Mutating an antibody Fv against TusB

The target is the sulfurtransferase complex subunit TusB from Dictyoglomus.

Target sequence: MALIVIKKSPVENISKRMWEITKPGDVIILVQDGIFWAINEKSKEYLKDGVSVYTLKEDLEARGYREEDSIYSCIDYNGWVELIEKNELIIS

Starting Fv, numbered sequentially along each of its heavy and light chains: VH: QVQLQQSGPGLVKPSQTLSLTCGISGDSISTDDEGWNWLRQSPSRGLEWLGRTFYFSRWRNDYAVSMKSRITINPDTSRNQFSLQLNSVTPEDTAVYYCARGRLKPPFHPGTEFDVWGRGTLVTVSS VL: QSVLTQPPSASGTPGQRVTISCSGSSSKVNLRFLNWYQQVPGKPPKLLIYYVSQRASGVSDRFSGSKSGTSASLAISGLQSEDEADYYCEAELYKAKSAVFGGGTKLTVL

The two are predicted to dock like this:
């Protein structure tokens, strides 16, 4: 089980490849420009079964969006710290 | 081997509080990767998830929206068990009540794959 | 009008392959975390399949799960009389911290 930190928008090939390496039980967190995955319904086409996705609230709001604009559940900075503490394998 | 053992009264009068307890053996209620759930099943409503308690950095609760005003689920770490209290019951609360373990999706939500179930307790709400 | 819709019944003969469907609104339920349970009368539900296609520990490989579009399917190959039971799909509500169940499918083995 891995934590996948996605920092780049959907237009970046590296960002798409990070979605592709996910496996059931893995967790994605969308931070920085990665939050643009959360406001585009087509991002659902990259989701694999059993993979959880979270959007960092602070980065979403910094780019002018509200929590309700995010397709995925939002967590705050404390939630991100908890994610990091609970996962031994982190892919960034 | 993890087992869940339910106890509590099978008959409750309308407007009173339904109280059930679920004991855990072969596992710890404080395990980070697990959630402790209550569900019920009736002919008219089918299977319904009611809520859960779980430990992730601190004790947390999630409740079904329809139940939030009436439900309380508490852990008891010293007895390795958890409880259900449902206030102001009506005959529509008549059901078989189950406790169940759910696996935790990292990091904040116990998963909804309920892999260990208690045997069930029929609770009838009748005057 | 439940959030997850299952046919109320299904049937097959021993040795056949039977599928049970479960459909839901993609705006309300997260089908990527869909689970399947078997319930024999008088017993609690038993987890068969989690995350659409992952078999629970100890579950026969005759049971398999899949998803296509807004619908998920449980397939039972080599149907046996012991497979006669109620089958439920279950999924997490999208963005919510809660679970919903389908109405159940009663499988009869002829």
């Amino acid at each position: 089980m891995a934590l996948i930190v996605i920092k780049k928008s959907p237009v970046e090939n590296i960002s798409k490849r990070m979605w592709e390496i996910t496996k059931p039980g893995d967790v994605i967190i969308l931070v920085q420009d990665g939050i643009f995955w959360a406001i585009n319904e087509k991002s659902k086409e990259y989701l694999k079964d059993g993979v959880s996705v979270y959007t960092l609230k602070e980065d979403l709001e910094a780019r002018g969006y509200r929590e309700e604009d995010s397709i995925y559940s939002c967590i705050d900075y404390n939630g991100w710290v908890e994610l990091i503490e609970k996962n031994e394998l982190i892919i960034s | 081997q993890v087992q869940l053992q339910q106890s509590g009264p099978g008959l409750v009068k309308p407007s009173q509080t339904l109280s059930l307890t679920c004991g855990i053996s072969g596992d710890s209620i404080s395990t980070d990767d697990e959630g402790w759930n209550w569900l019920r099943q009736s002919p008219s409503r089918g299977l319904e998830w009611l809520g859960r308690t779980f430990y992730f950095s601190r004790w947390r609760n999630d409740y079904a929206v329809s139940m939030k005003s009436r439900i309380t689920i508490n852990p008891d770490t010293s007895r390795n068990q958890f409880s259900l209290q449902l206030n102001s019951v009506t005959p529509e609360d008549t059901a078989v009540y189950y406790c169940a373990r759910g696996r935790l999706k990292p990091p904040f939500h116990p998963g909804t794959e309920f892999d260990v179930w208690g045997r069930g307790t029929l609770v009838t709400v009748s005057s | 009008q439940s959030v997850l819709t299952q046919p109320p019944s299904a049937s097959g003969t021993p040795g056949q392959r039977v599928t049970i469907s479960c459909s839901g609104s993609s705006s309300k339920v997260n089908l990527r975390f869909l689970n399947w349970y078997q319930q024999v009368p008088g017993k609690p539900p038993k987890l068969l399949i989690y995350y659409v296609s992952q078999r629970a520990s100890g579950v026969s490989d005759r049971f398999s799960g899949s998803k296509s579009g807004t619908s998920a399917s449980l397939a039972i190959s080599g149907l046996q009389s012991e497979d006669e039971a109620d089958y439920y799909c279950e999924a997490e509500l999208y963005k919510a911290k809660s679970a919903v169940f389908g109405g159940g499918t009663k499988l009869t083995v002829l």

All structures and effects on binding are estimates from computation, and none has been measured.

1. Engineered into the starting sequence, light p.Phe33Leu and p.Val52Tyr are predicted to loosen binding greatly. In the parent sequence, Phe33 of CDR-L1 lies against target Gly50, Val51 and Ser52, while Val52 of CDR-L2 touches target Asp49. The variant cannot be placed reliably, so its contacts are unknown. Losing a flat ring or crowding the neighbouring site could each be responsible, and neither mutation is kept.

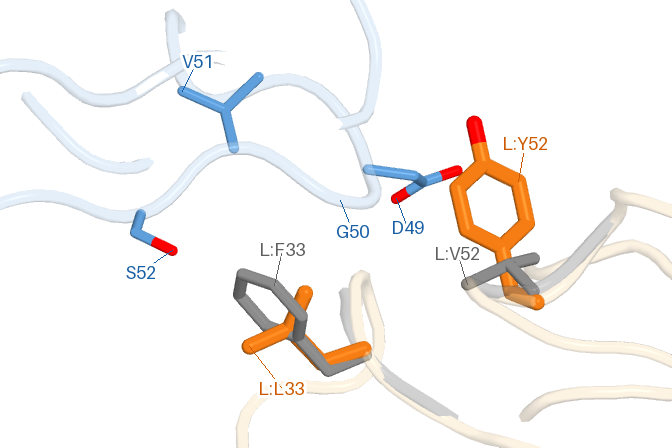
Light p.Phe33Leu and p.Val52Tyr are overlaid on the parent's pose near target Asp49 to Ser52, with old side chains gray, new ones orange and target residues blue. Each close-up shows one of several predicted models, with close polar atoms joined by dashes; the text follows the consensus of the predictions, so the two can differ.

2. Given heavy p.Phe108Trp and light p.Tyr51Asn, predicted binding drops sharply. Phe108 of CDR-H3 sits among target Tyr54, Ile75, Gly79, Glu82 and Leu83, a largely hydrophobic patch, and Tyr51 of CDR-L2 covers target Gly50. One aromatic grows as the other becomes small and polar, but no dependable pose emerges to show which matters. The parent sequence stands.

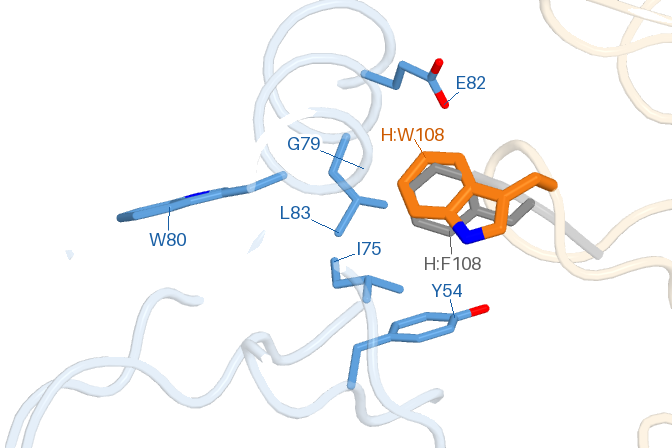
Heavy p.Phe108Trp is shown with target Tyr54, Ile75, Gly79, Trp80, Glu82 and Leu83.

3. With heavy p.Phe56Trp and light p.Asn30Asp, the modelled grip on the target is tighter than before. Trp56 in CDR-H2 rests against target Glu82 and Lys86 as phenylalanine did, and adds a hydrogen bond to Glu82, which its indole NH can donate. Contact with target Leu83 passes from heavy Pro107 and Phe108 to Pro106. Light position 30 has no lasting contact in either form, so tryptophan is the likelier cause, though it is not tested alone. Both mutations enter the parent sequence.

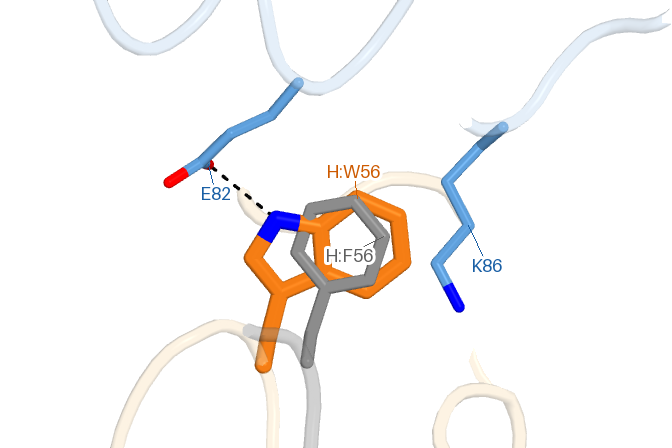
Heavy p.Phe56Trp is shown with target Glu82 and Lys86.

4. Relative to the parent sequence, heavy p.Phe108Leu and light p.Arg32Leu make the predicted interaction weaker. Leu108 only grazes target Tyr54, Cys74 and Ile75, where the ring nestled against Tyr54, Ile75 and Gly79. In CDR-L1, Leu32 preserves contact with target Leu47 and Asp49 and a backbone bond to Gly50, but lacks arginine's hydrogen bonds to the backbone of Lys48 and Val51. Either loss could matter, and the pair is dropped.

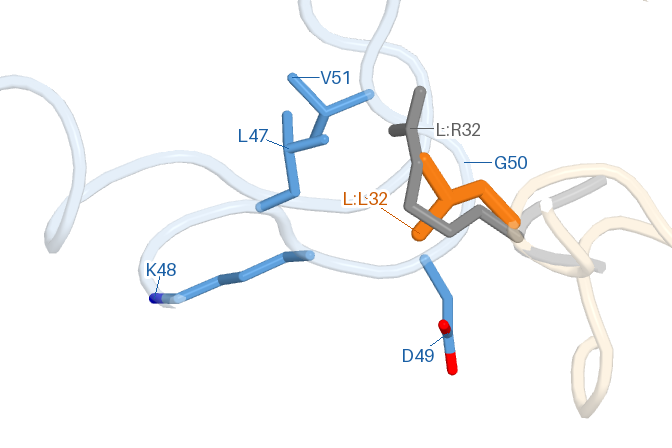
Light p.Arg32Leu is shown with target Leu47 to Val51.

5. Introduced together, heavy p.Asp32Tyr and p.Phe108Tyr are expected to preserve binding. Position 32 in CDR-H1 trades its salt bridge with target Lys86 for simple packing, and Tyr108 makes no persistent contact. Light Tyr51 reaches target Gly25, but heavy Pro106, heavy His109 and light Lys95 each lose a contact. These losses do not explain the level outcome, and the parent sequence is retained.

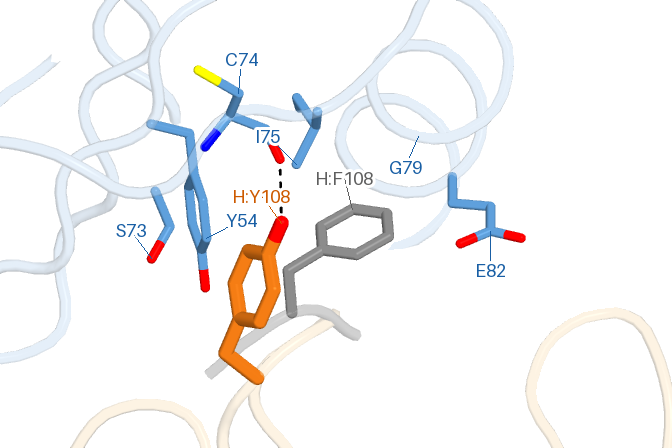
Heavy p.Phe108Tyr is shown with target Tyr54, Ser73 to Ile75, Gly79 and Glu82.

6. Given heavy p.Pro106Thr, computed binding rises. Proline in CDR-H3 touches target Val27 and Leu83 and bonds to Tyr54 through its backbone. Threonine keeps both hydrophobic contacts, lies against Tyr54 and hydrogen-bonds to it with its side chain, while heavy Phe108 regains target Leu83. A methyl paired with a hydroxyl appears to suit this partly polar site, even though heavy Trp56 and Ser57 give up interactions with target Glu82. This single mutation is carried forward.

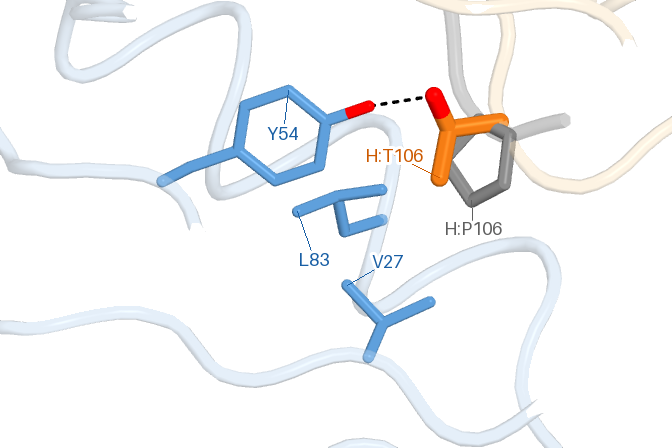
Heavy p.Pro106Thr is shown with target Val27, Tyr54 and Leu83.

7. For the variant carrying heavy p.Trp56Tyr and light p.Phe33Leu, the predicted grip is looser than before. Tyr56 remains well engaged, touching target Glu82 and Lys86 and bonding to the backbone of both, and heavy Asp32 and Lys105 gain contacts. Leu33, however, reaches only target Gly50, leaving Val51 and Ser52. The missing light-chain ring is a plausible cause, although the mutations are not separated. Both are discarded.

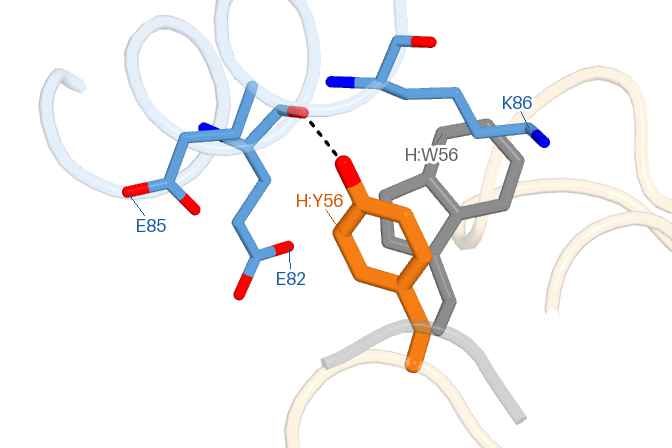
Heavy p.Trp56Tyr is shown with target Glu82, Glu85 and Lys86.

8. Compared with the parent sequence, heavy p.Arg60Ser makes the modelled interaction neither stronger nor weaker. The short serine in CDR-H2 cannot replace arginine's salt bridge to target Glu82, and heavy His109 also stops leaning on target Tyr54. The bridge seems to contribute little, as is common for charge pairs that compete with water. Arg60 stays.

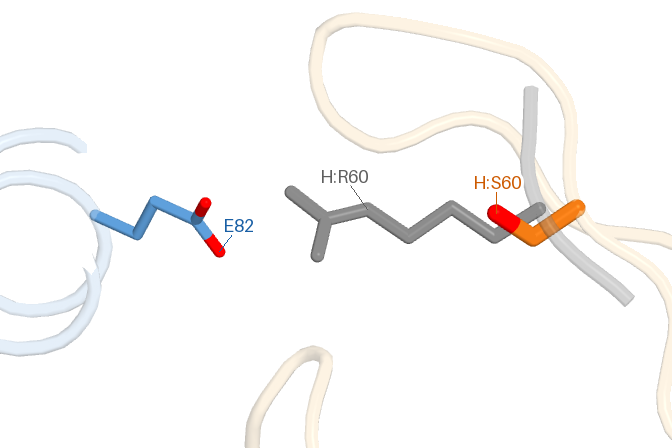
Heavy p.Arg60Ser is shown with target Glu82.

9. Placed in the parent sequence, heavy p.Asp32Asn and light p.Phe33Tyr are predicted to loosen binding. Asn32 reduces the salt bridge with target Lys86 to a neutral hydrogen bond. Tyr33 still covers target Gly50 to Ser52 and adds hydrogen bonds to Val51 and Ser52. The lost charge may matter, though round 5 tolerates that loss, or the new bonds may not repay stripping water from the hydroxyl. Neither mutation is adopted.

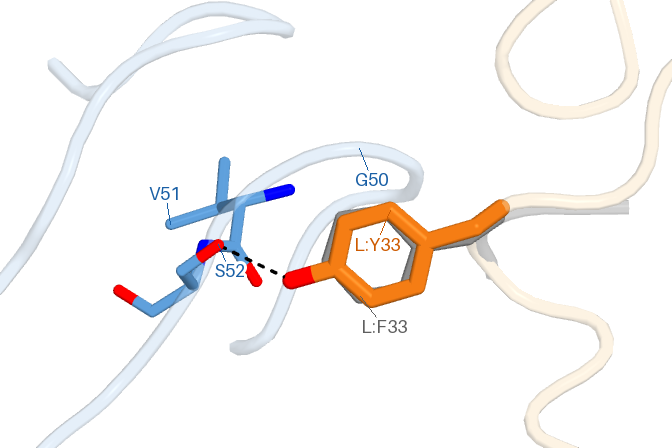
Light p.Phe33Tyr is shown with target Gly50, Val51 and Ser52.

10. With heavy p.Thr106Pro and light p.Phe33Gln, expected binding falls steeply. The restored proline touches target Val27, Tyr54 and Leu83 without threonine's hydrogen bond, and heavy Phe108 loses target Leu83. Gln33 bonds to the backbone of target Val51 but lies against Gly50 alone. The reversion undoes the gain of round 6, and removing the ring probably compounds the loss. The parent sequence is unchanged.

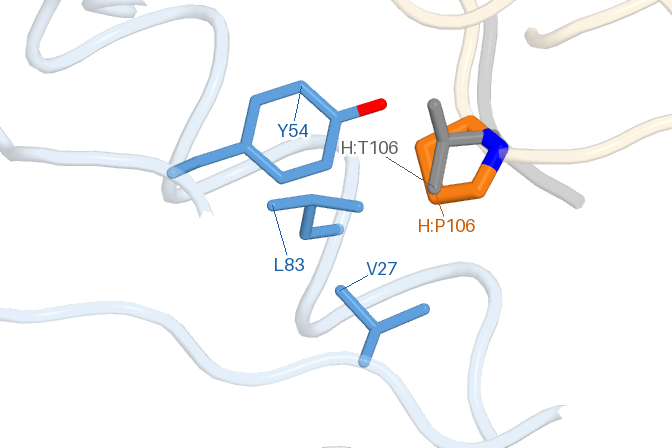
Heavy p.Thr106Pro is shown with target Val27, Tyr54 and Leu83.

11. The heavy p.Phe108Trp and p.His109Ile variant has a looser predicted grip than before. Trp108 keeps target Ile75, Gly79, Glu82 and Leu83 but leaves Tyr54. Beside it in CDR-H3, Ile109 touches target Tyr54 yet cannot make histidine's hydrogen bonds to Tyr54 and Ser73. Both changes erode the hold on Tyr54, which may explain the result, and neither is kept.

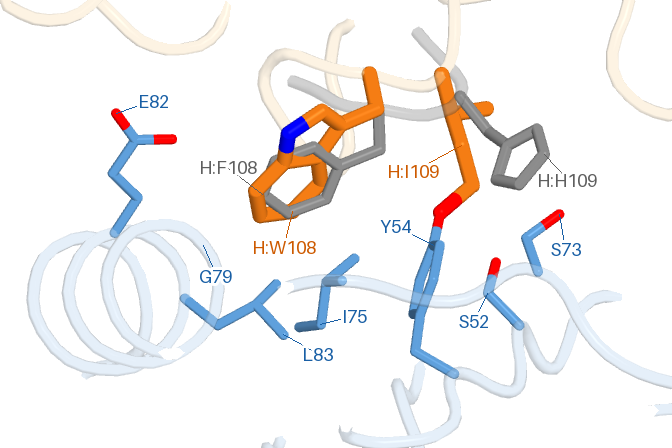
Heavy p.Phe108Trp and p.His109Ile are shown with target Ser52, Tyr54, Ser73, Ile75, Gly79, Glu82 and Leu83.

12. Relative to the parent sequence, heavy p.Pro107Ala and light p.Val52Ile make the computed interaction weaker. Ile52 meets target Asp49 as valine does, and Ala107 forfeits only a faint contact with target Glu82. Heavy Trp56 gains interactions with that glutamate, while heavy His109 loses its packing against target Tyr54. The contacts explain little, although proline may help by stiffening CDR-H3. The pair is set aside.

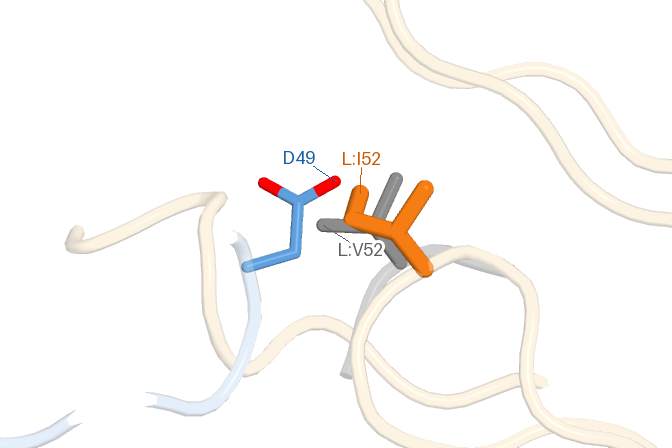
Light p.Val52Ile is shown with target Asp49.

13. Engineered into the parent sequence, heavy p.Ile29Val is predicted to preserve binding. This CDR-H1 position has no sustained contact with the target before or after, so removing one carbon presumably leaves the interface undisturbed. Ile29 is retained.

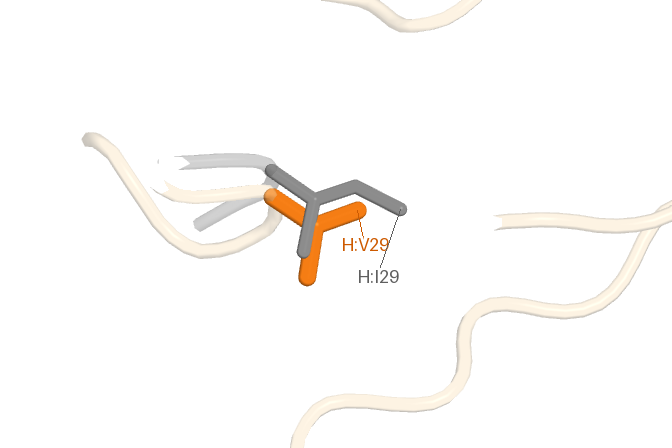
Heavy p.Ile29Val is shown, with no target residue close enough to draw.

14. Given heavy p.Lys105Tyr and p.Phe108Ile, modelled binding drops. Tyr105 in CDR-H3 settles against target Met1, where lysine only brushed Met1 and Ser52, and heavy His109 gains a bond to target Ser52. Ile108 holds target Tyr54 and Ile75 but no longer spans to Gly79, Glu82 and Leu83 on the helix. As with leucine, an aliphatic side chain seems to cover too little of this patch. Neither mutation goes forward.

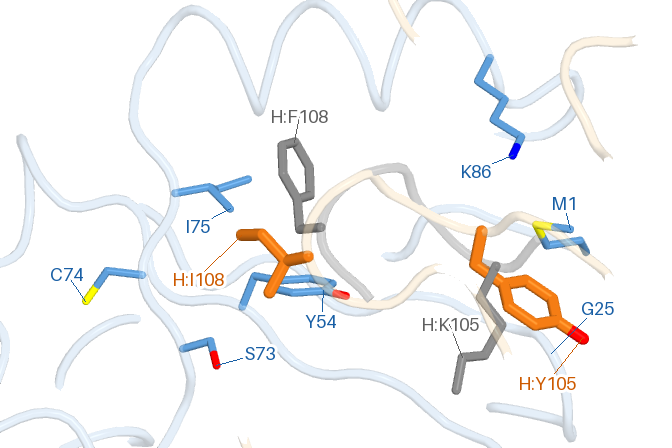
Heavy p.Phe108Ile and p.Lys105Tyr are shown with target Met1, Gly25, Tyr54, Ser73 to Ile75 and Lys86.

15. With heavy p.Thr31Ser and p.Glu34His, the expected grip is tighter than before. Neither original CDR-H1 residue has a steady contact, and afterwards Ser31 merely skims target Lys86 while His34 stays clear. Heavy Trp56 does recover its packing against target Glu82. The effect may be indirect, through loop shape or one less negative charge near an acidic helix, but the contacts cannot decide this. Both mutations join the parent sequence.

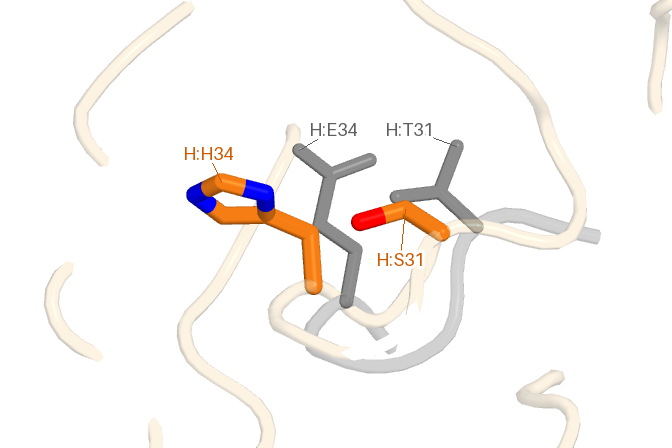
Heavy p.Thr31Ser and p.Glu34His are shown, with no target residue near enough to draw.

16. Against the parent sequence, heavy p.His109Thr and light p.Phe33Tyr make the predicted interaction much weaker. Thr109 still hydrogen-bonds to target Tyr54 but lacks histidine's packing against it. Tyr33 bonds to the backbone of target Val51 and lets go of Ser52. As in round 9, tyrosine's added bonding accompanies a decline, though these modest contact changes hardly account for its size. Both mutations are dropped.

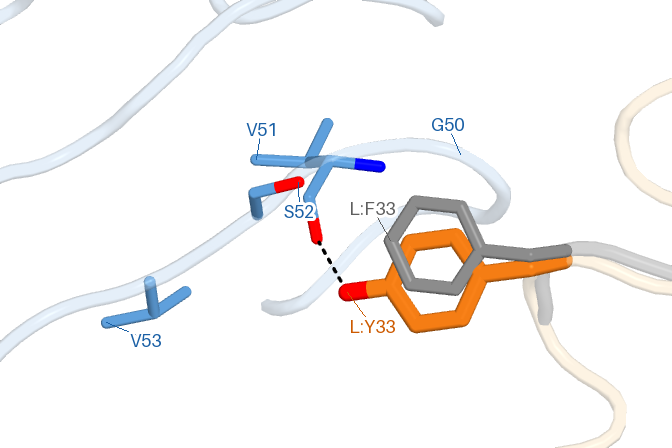
Light p.Phe33Tyr is shown with target Gly50 to Val53.

17. Introduced into the parent sequence, heavy p.Asp32Gly and light p.Arg32Ser are expected to loosen binding. Heavy Gly32 avoids aspartate's like-charge approach to target Glu88 but sacrifices the salt bridge to Lys86. Light Ser32 keeps only the backbone bond to target Gly50, losing contact with Leu47 and Asp49 and the bonds to Lys48 and Val51. Arginine's reach is probably the greater loss, and the parent sequence stands.

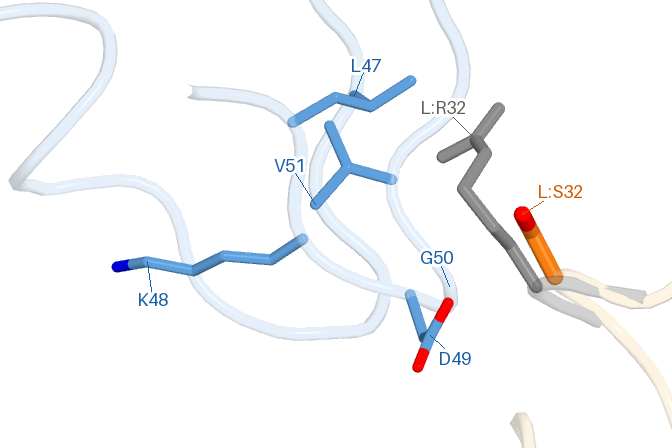
Light p.Arg32Ser is shown with target Leu47 to Val51.

The best design is that of round 15, carrying heavy p.Thr31Ser, p.Glu34His, p.Phe56Trp and p.Pro106Thr with light p.Asn30Asp. Its interface is modelled confidently, and it is predicted to bind far better than the starting Fv.

Final sequence: VH: QVQLQQSGPGLVKPSQTLSLTCGISGDSISSDDHGWNWLRQSPSRGLEWLGRTFYWSRWRNDYAVSMKSRITINPDTSRNQFSLQLNSVTPEDTAVYYCARGRLKTPFHPGTEFDVWGRGTLVTVSS VL: QSVLTQPPSASGTPGQRVTISCSGSSSKVDLRFLNWYQQVPGKPPKLLIYYVSQRASGVSDRFSGSKSGTSASLAISGLQSEDEADYYCEAELYKAKSAVFGGGTKLTVL

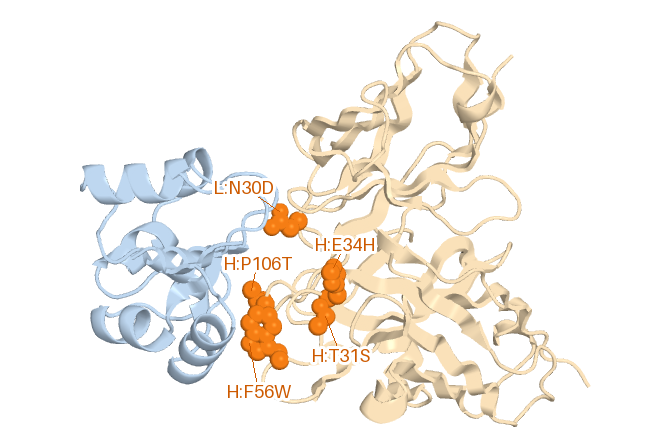
The final complex is shown with the target pale blue, the binder pale orange and the mutated side chains as orange spheres.

The predictions favor a CDR-H3 that surrounds target Tyr54 with both packing and hydrogen bonds. Threonine at heavy 106, which also touches target Val27 and Leu83, is the only gain traced to a single mutation. Beside it, the preferred residues are proline at 107, phenylalanine at 108 over target Ile75, Gly79 and Leu83, and histidine at 109. Along the target helix, tryptophan at heavy 56 suits Glu82 and Lys86, with heavy Asp32 pairing with that lysine and Ser31 and His34 perhaps helping indirectly. The salt bridge from heavy Arg60 appears dispensable.

On the light chain, the predictions favor a long hydrogen-bond donor, Arg32, along the target loop from Leu47 to Val51, and a plain aromatic ring, Phe33, over target Gly50 to Ser52. Light Tyr51 and Val52 complete this side. They argue against shortening light Arg32, replacing light Phe33 or heavy His109, and putting aliphatic residues or tryptophan at heavy 108, although each of these changes is tested only alongside another mutation.